Researcher: How does a nanobody cover a helical surface where aromatic and aliphatic side chains lie among charged ones? The target is a glutathione transferase from asterids.

Target sequence: MATETVKVLGCWPSPYVIRARIALNIKSVEYEYQEEDLLGYVDEVWASGPAILPSDPYDRAIARFWAIYMDEKWYPRVKDGFFSEGEASKIAFEESDKGLLLLEEAFTKCSKGQKFFGGERIGYLDIALGSHLAWIRVIEKASNVSLIDEAKTPNLYKWAHDFSADVAVKDVLPSTDKLYEFAKLLISVMKGSAAEK

Starting nanobody: QVQLQESGGGLVQPGGSLRLSCAASGFTNSNSVMSWVRQAPGEGREWVSFIFWIGGETYYADSVKGRFTIARDNVKNTLYLLMDSLKSDDTAVYYCAKGDFTSEDELGAYWGQGTQVTVSS

Predicted complex (target, then binder):
Amino acid sequence: MATETVKVLGCWPSPYVIRARIALNIKSVEYEYQEEDLLGYVDEVWASGPAILPSDPYDRAIARFWAIYMDEKWYPRVKDGFFSEGEASKIAFEESDKGLLLLEEAFTKCSKGQKFFGGERIGYLDIALGSHLAWIRVIEKASNVSLIDEAKTPNLYKWAHDFSADVAVKDVLPSTDKLYEFAKLLISVMKGSAAEK
Amino acid sequence: QVQLQESGGGLVQPGGSLRLSCAASGFTNSNSVMSWVRQAPGEGREWVSFIFWIGGETYYADSVKGRFTIARDNVKNTLYLLMDSLKSDDTAVYYCAKGDFTSEDELGAYWGQGTQVTVSS
């Protein structure tokens, strides 16, 4: 299955795929994200390039574990912080900070001192976390908070810059300003036929 | 002290079903992840499934997805693996493993002794 066809699956690095995924997340909390399945499928079908998943069985399990943690444990707290107000928002962002500290430790262990979770090259976990970077930056701007912070998580901070600059990524991630305007539009539409506020 | 004891293995025909159990003691940690790991003779370990103890988020290897179900009983402190539509490829020793995702051993700090599952006609 070629990733450049009209058929669009959830994880191919395209600005429009990222926008569609974010819009679906905003519109439906029960939306099931299939990123892991598509990345595994791409790695299998297009084996001629560098592998995305580790070959070692334990490393594969660890990669799958942290990806689920990112999507099911950590990122929901970031979204809760963004969509809540007052004390609820504060609590949610504090919980997201704890998760980022765990991800900082995971990065140190997985990267083994190199640029990426995958080591010298972008791998499975880099794509799993990095697919959230555009929204992380929007939420930081909109909520006036620091999520990936140089003081708290210096290795993830450097990683975010290295990932965003990588030739495989730099033309995929939308600018923060454009995504922010898109996010405001989507929130307005998501309120539906009821009076928009 | 964490101790894990598997049971429920045995001989079953292809297409059959089994339920494995793992009685766990000594863990009440919100950071716990419980896994089923299998190893066939002469092969490496395969993480078949794991579950976050709090929250219940699950993972399944592609080889078992749709056929196996991991479950937990917080009252009995017991992990289960419900295996349906068993194939000869599923023949292995099945281990229960406990990890702590805030530690060095996120998935495999403690291991049971294993229980043999054999799928043969």

Modeller: It has to bury nonpolar surface while leaving charges with water or a partner. All structures and binding changes here are computed predictions, not observations. Numbering is sequential along each chain, and each step is compared with the best design so far, the template.

Researcher: The binder's Glu57, in CDR2, lies against target Glu72 and forms a salt bridge with Lys73. What does E57Y do?

Modeller: It ranks far worse, with no reliable placement on the target. Tyrosine is bulky and neutral, so losing the charge pair is a likely cause.

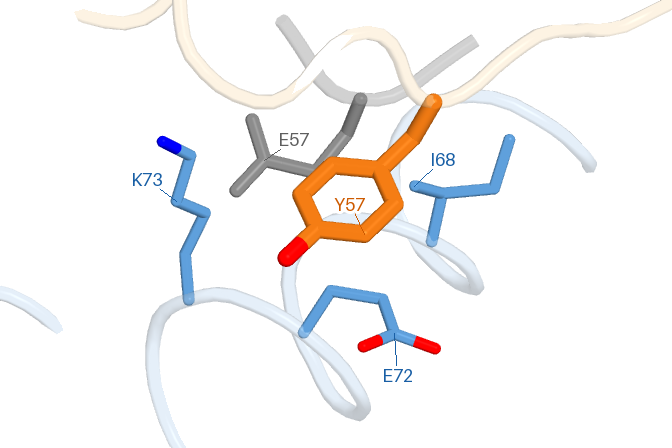
E57Y near target Ile68, Glu72 and Lys73, with the old side chain gray, the new one orange and target residues blue. Dashes in these pictures mark polar contacts in a single prediction; some don't hold up in repeat predictions, and the text doesn't count them.

Researcher: Ile54, in the same loop, makes a backbone hydrogen bond to target Lys73. And I54L?

Modeller: The ranking is about level, so Ile54 stays. Leucine keeps that bond, which probably depends little on side-chain branching, and binder Glu104 gains a backbone hydrogen bond to target Lys109.

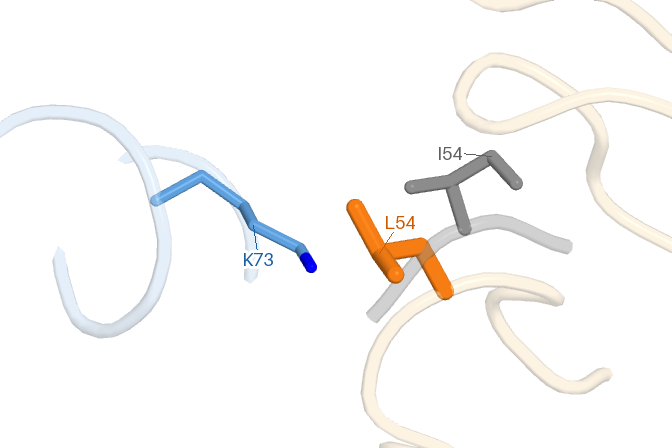
I54L beside target Lys73.

Researcher: What about G55E/F101L? Gly55 in CDR2 grazes target Lys73, while Phe101 in CDR3 rests on target Phe65, Tyr69 and Leu102.

Modeller: That pair ranks far worse and yields no dependable complex. Leucine may cover the aromatic patch poorly, or glutamate may strain the loop; the effects cannot be separated.

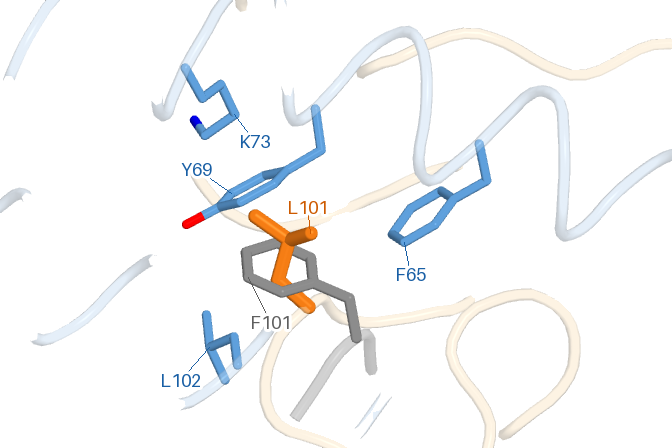
F101L with target Phe65, Tyr69, Lys73 and Leu102.

Researcher: Take F52W/L107I. Phe52 in CDR2 touches target Phe65, Ile68, Tyr69 and Lys73, and Leu107 in CDR3 touches target Ala61, Ile62 and Phe65.

Modeller: This ranks better and becomes the template. Both positions keep their partners, and Ile107 adds target Tyr58. Elsewhere, binder Tyr59 reaches target Ala61, binder Phe101 reaches target Trp66, and binder Asp62 forms a salt bridge with target Arg60, while binder Thr102 leaves target Leu102. The interface seems to settle more snugly, though neither change can take the credit alone.

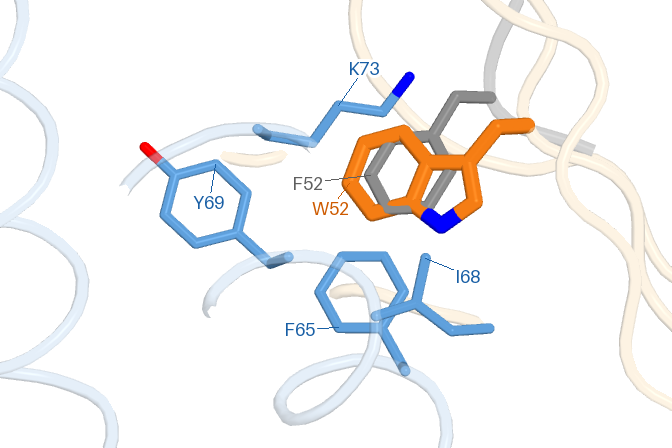
F52W against target Phe65, Ile68, Tyr69 and Lys73.

Researcher: In this template, Glu104 of CDR3 has a backbone hydrogen bond to target Lys109. How does E104W fare?

Modeller: It ranks far worse, and its position on the target is uncertain. A backbone bond alone doesn't explain that. Perhaps the loop cannot accommodate the large ring, or benefits from an acid near the lysine.

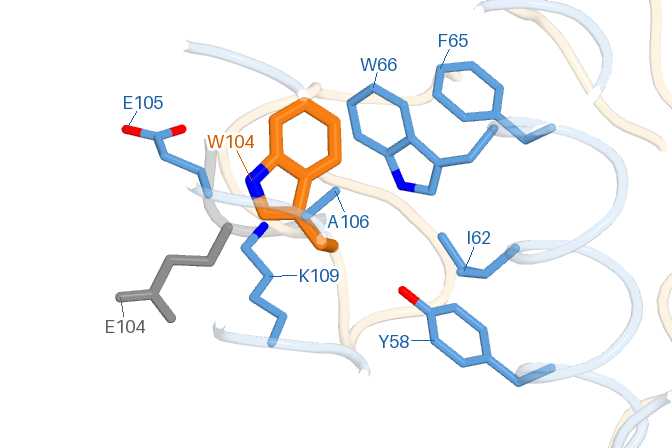
E104W laid onto the earlier design's pose, near target Tyr58, Trp66, Glu105 and Lys109.

Researcher: Binder Ile107 sits among target Tyr58, Ala61, Ile62 and Phe65. What happens with I107W?

Modeller: The design ranks far worse, with no convincing fit. A space that accepts leucine or isoleucine is probably too tight for tryptophan.

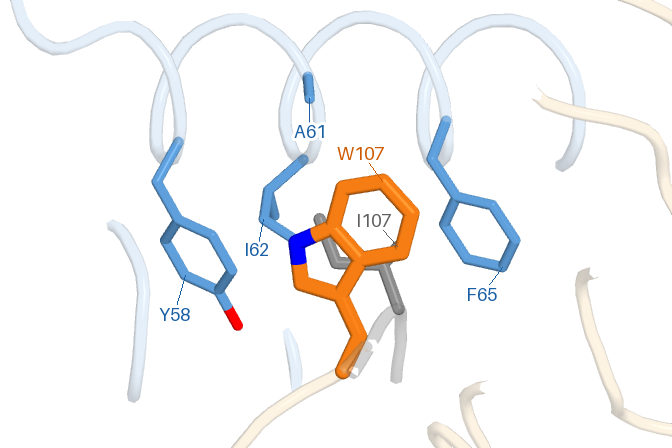
I107W among target Tyr58, Ala61, Ile62 and Phe65.

Researcher: Ser103 in CDR3 only brushes target Lys109. What of S103R?

Modeller: Arginine ranks far worse, leaving no trustworthy contacts to read. It might crowd the loop or bring positive charge too near that lysine.

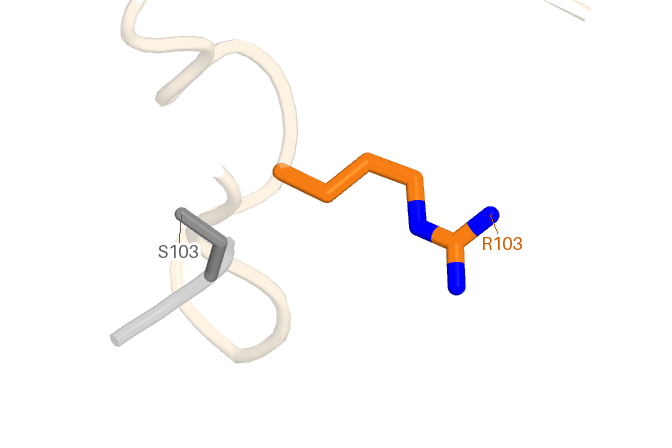
S103R laid onto the earlier design's pose, with no target residue close enough to draw.

Researcher: And E57H/S103Q? Besides that serine, it replaces binder Glu57, which touches target Ile68, sits near the like-charged Glu72 and pairs with Lys73.

Modeller: Together they rank far worse, without a settled binding mode. Histidine is mostly neutral, so the salt bridge is probably lost, as with tyrosine. Glutamine's extra length could also contribute.

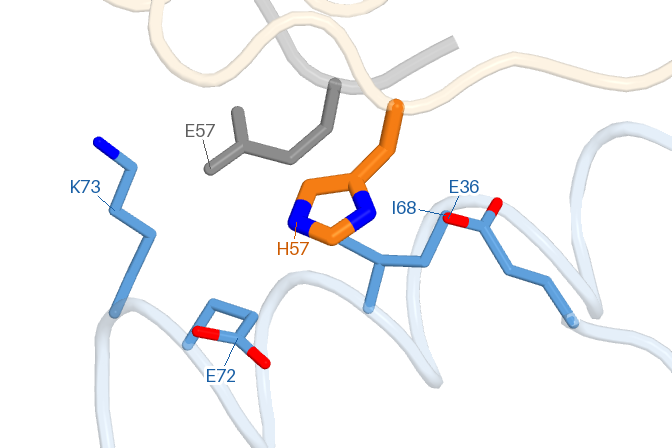
E57H with target Glu36, Ile68, Glu72 and Lys73.

Researcher: Asp105 in CDR3 leans on target Tyr58 and hydrogen-bonds to it. Where does D105M land?

Modeller: It ranks far worse, and no clear arrangement emerges. Methionine is a poor substitute for a carboxylate as a hydrogen-bond acceptor, which suggests that this polar contact matters.

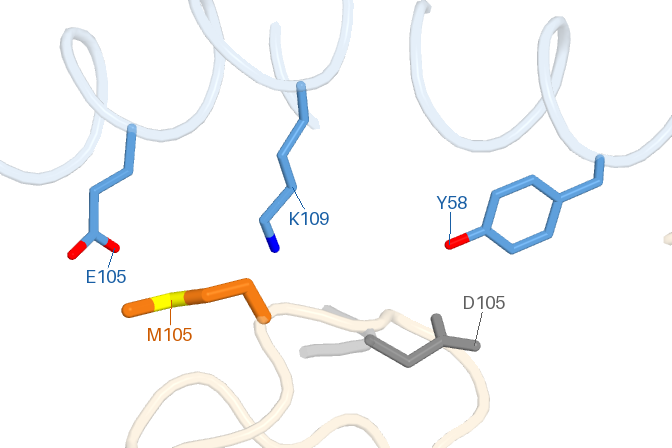
D105M laid onto the earlier design's pose, near target Tyr58, Glu105 and Lys109.

Researcher: Its neighbour Glu106 contacts target Phe65 and Trp66 and forms a salt bridge with Lys109. What does E106I give?

Modeller: A design that ranks better, so Ile106 joins Trp52 and Ile107 in the template. The salt bridge goes, but both aromatic contacts remain, and binder Lys65 no longer sits close to the like-charged target Arg64. Isoleucine plausibly suits those rings because it avoids the cost of stripping water from a charge.

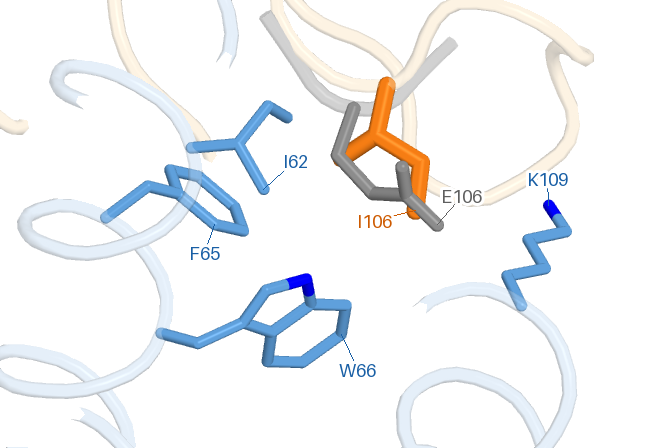
E106I with target Ile62, Phe65, Trp66 and Lys109.

Researcher: Binder Phe101 now touches target Phe65, Trp66, Tyr69 and Leu102. How about F101M?

Modeller: The rank is essentially unchanged, and the template keeps phenylalanine. Methionine holds target Phe65 and Trp66 but loses Tyr69 and Leu102, so a flexible nonpolar chain over those first rings may be enough.

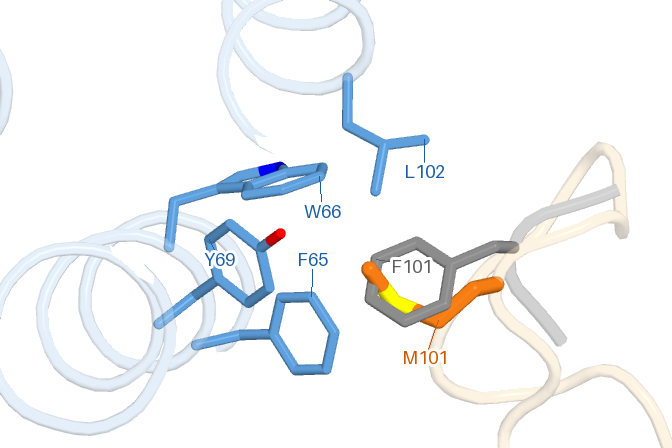
F101M with target Phe65, Trp66, Tyr69 and Leu102.

Researcher: Consider V33L/W52V. Val33 in CDR1 meets target Phe65, and binder Trp52 spans target Phe65, Ile68, Tyr69 and Lys73.

Modeller: This step ranks far worse, and the nanobody cannot be placed with confidence. Valine probably leaves much of tryptophan's space empty, though leucine could also crowd target Phe65.

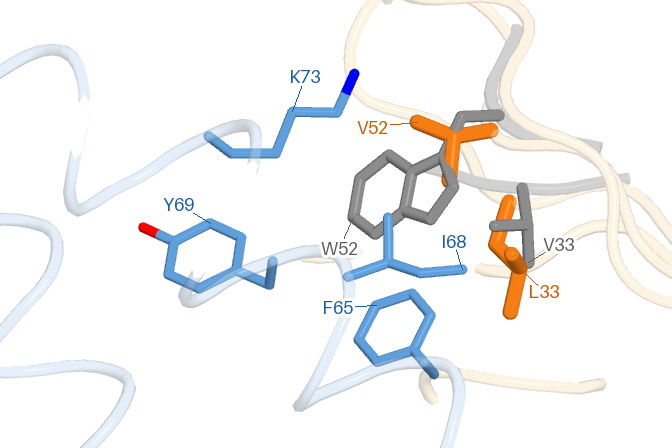
V33L/W52V laid onto the earlier design's pose, with target Phe65, Ile68, Tyr69 and Lys73.

Researcher: Phe50 in CDR2 nestles against target Arg64, Phe65 and Ile68. What does F50Y do?

Modeller: With just that added hydroxyl, the design ranks far worse and lacks a reliable pose. The likely trouble is a polar group pushed into a tight space without a partner.

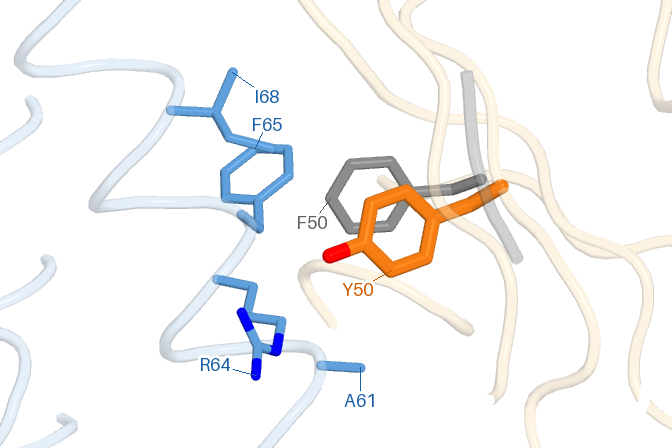
F50Y with target Ala61, Arg64, Phe65 and Ile68.

Researcher: And Y59E/F101K? Tyr59 in CDR2 lies on target Ala61 and Arg64, while binder Phe101 covers target Phe65, Trp66, Tyr69 and Leu102.

Modeller: The pair ranks far worse, with the complex left unresolved. Both changes put a charge where a ring was packed, which is probably costly, but either could be responsible.

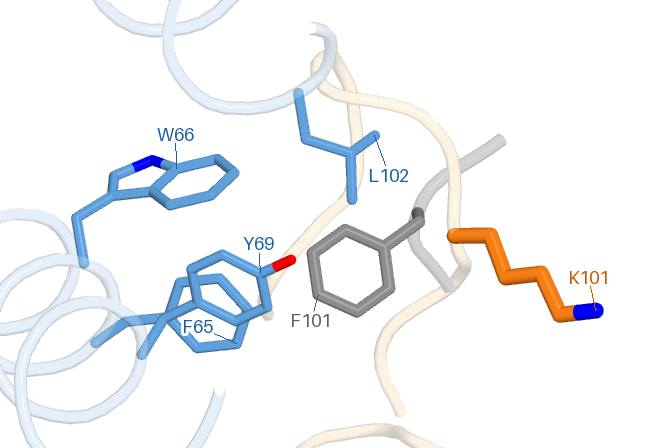
F101K laid onto the earlier design's pose, with target Phe65, Trp66, Tyr69 and Leu102.

Researcher: Ser32 in CDR1 and Gly55 in CDR2 make only glancing contact, with target Phe65 and Lys73 respectively. What about S32R/G55A?

Modeller: It ranks far worse, with no credible placement, and such light contacts don't explain why. Both variants that replace Gly55 fare poorly, hinting that the loop needs glycine's flexibility, but each carries another change.

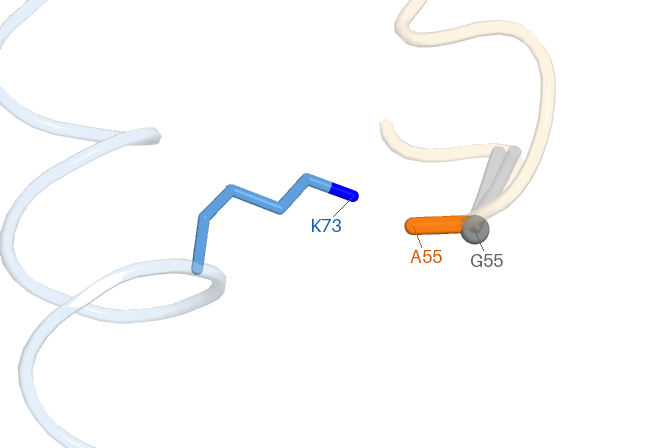
G55A laid onto the earlier design's pose, beside target Lys73.

Researcher: Binder Asp105 hydrogen-bonds to target Tyr58, and binder Ile106 rests on target Phe65 and Trp66. How does D105S/I106E compare?

Modeller: It ranks far worse and has no well-defined pose. Earlier templates kept a pose with Glu106, so suspicion falls on losing Asp105, as in D105M, on top of undoing the isoleucine's gain.

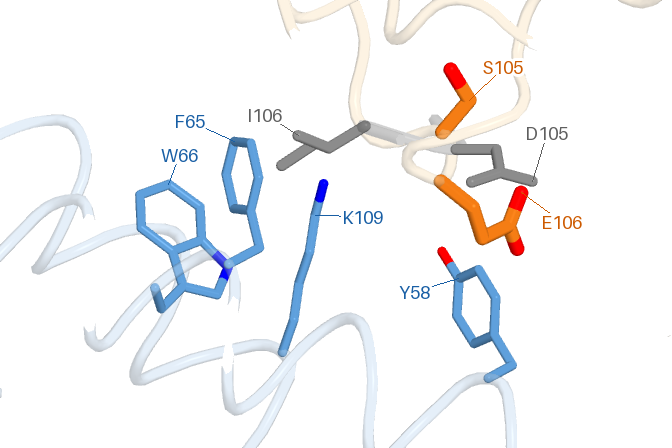
D105S/I106E laid onto the earlier design's pose, with target Tyr58, Phe65, Trp66 and Lys109.

Researcher: What of Y59M/I106D, replacing the tyrosine that meets target Ala61 and Arg64 and the isoleucine that meets target Phe65 and Trp66?

Modeller: That combination ranks far worse, its geometry uncertain. Aspartate probably suits the rings poorly and may be too short for the salt bridge glutamate made. Losing the tyrosine may add to the cost.

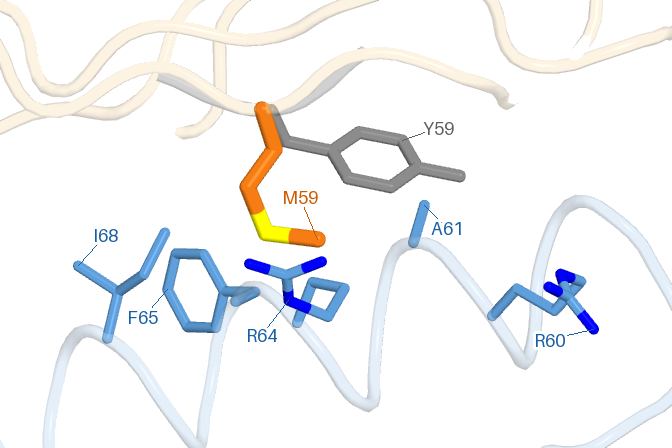
Y59M laid onto the earlier design's pose, with target Arg60, Ala61, Arg64, Phe65 and Ile68.

Researcher: Which design is best overall?

Modeller: The one carrying F52W/E106I/L107I. It ranks far better than the start, and its predicted interface is moderately confident.

Its sequence: QVQLQESGGGLVQPGGSLRLSCAASGFTNSNSVMSWVRQAPGEGREWVSFIWWIGGETYYADSVKGRFTIARDNVKNTLYLLMDSLKSDDTAVYYCAKGDFTSEDIIGAYWGQGTQVTVSS

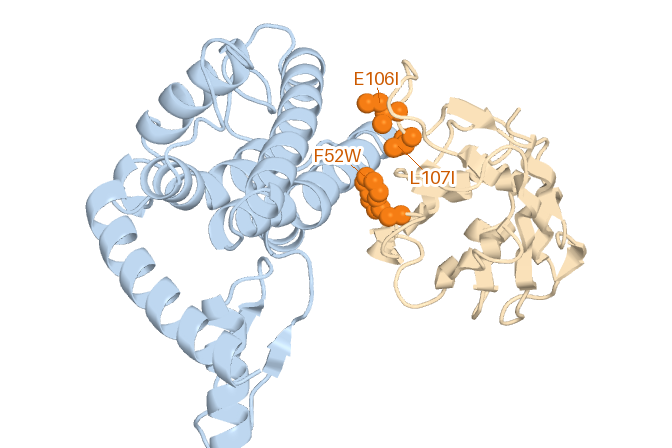
The whole complex, with the target pale blue, the binder pale orange and the F52W/E106I/L107I side chains as orange spheres.

Researcher: So what does this target want from a binder?

Modeller: The predictions favor a closely fitted nonpolar cover over target Phe65 and its helical neighbours. On the binder, that means Val33, aromatic rings at Phe50, Trp52 and Tyr59, phenylalanine or methionine at 101, and isoleucines at 106 and 107. The evidence for positions 33, 52 and 59 comes only from contacts and paired changes.

Around that core, they favor acids with specific partners: binder Glu57 with target Lys73, and binder Asp105 with target Tyr58. In the framework, Trp47 meets target Tyr58 and Ala61, and binder Asp62 pairs with target Arg60, though neither is varied. A salt bridge is not always the preferred option, since binder position 106, beside the target's rings, does better with isoleucine.

They disfavor charges in the binder's core, a hydroxyl at 50, and large replacements at 103, 104 or 107. Keeping Ser32 and Gly55 also looks prudent, however little they touch the target.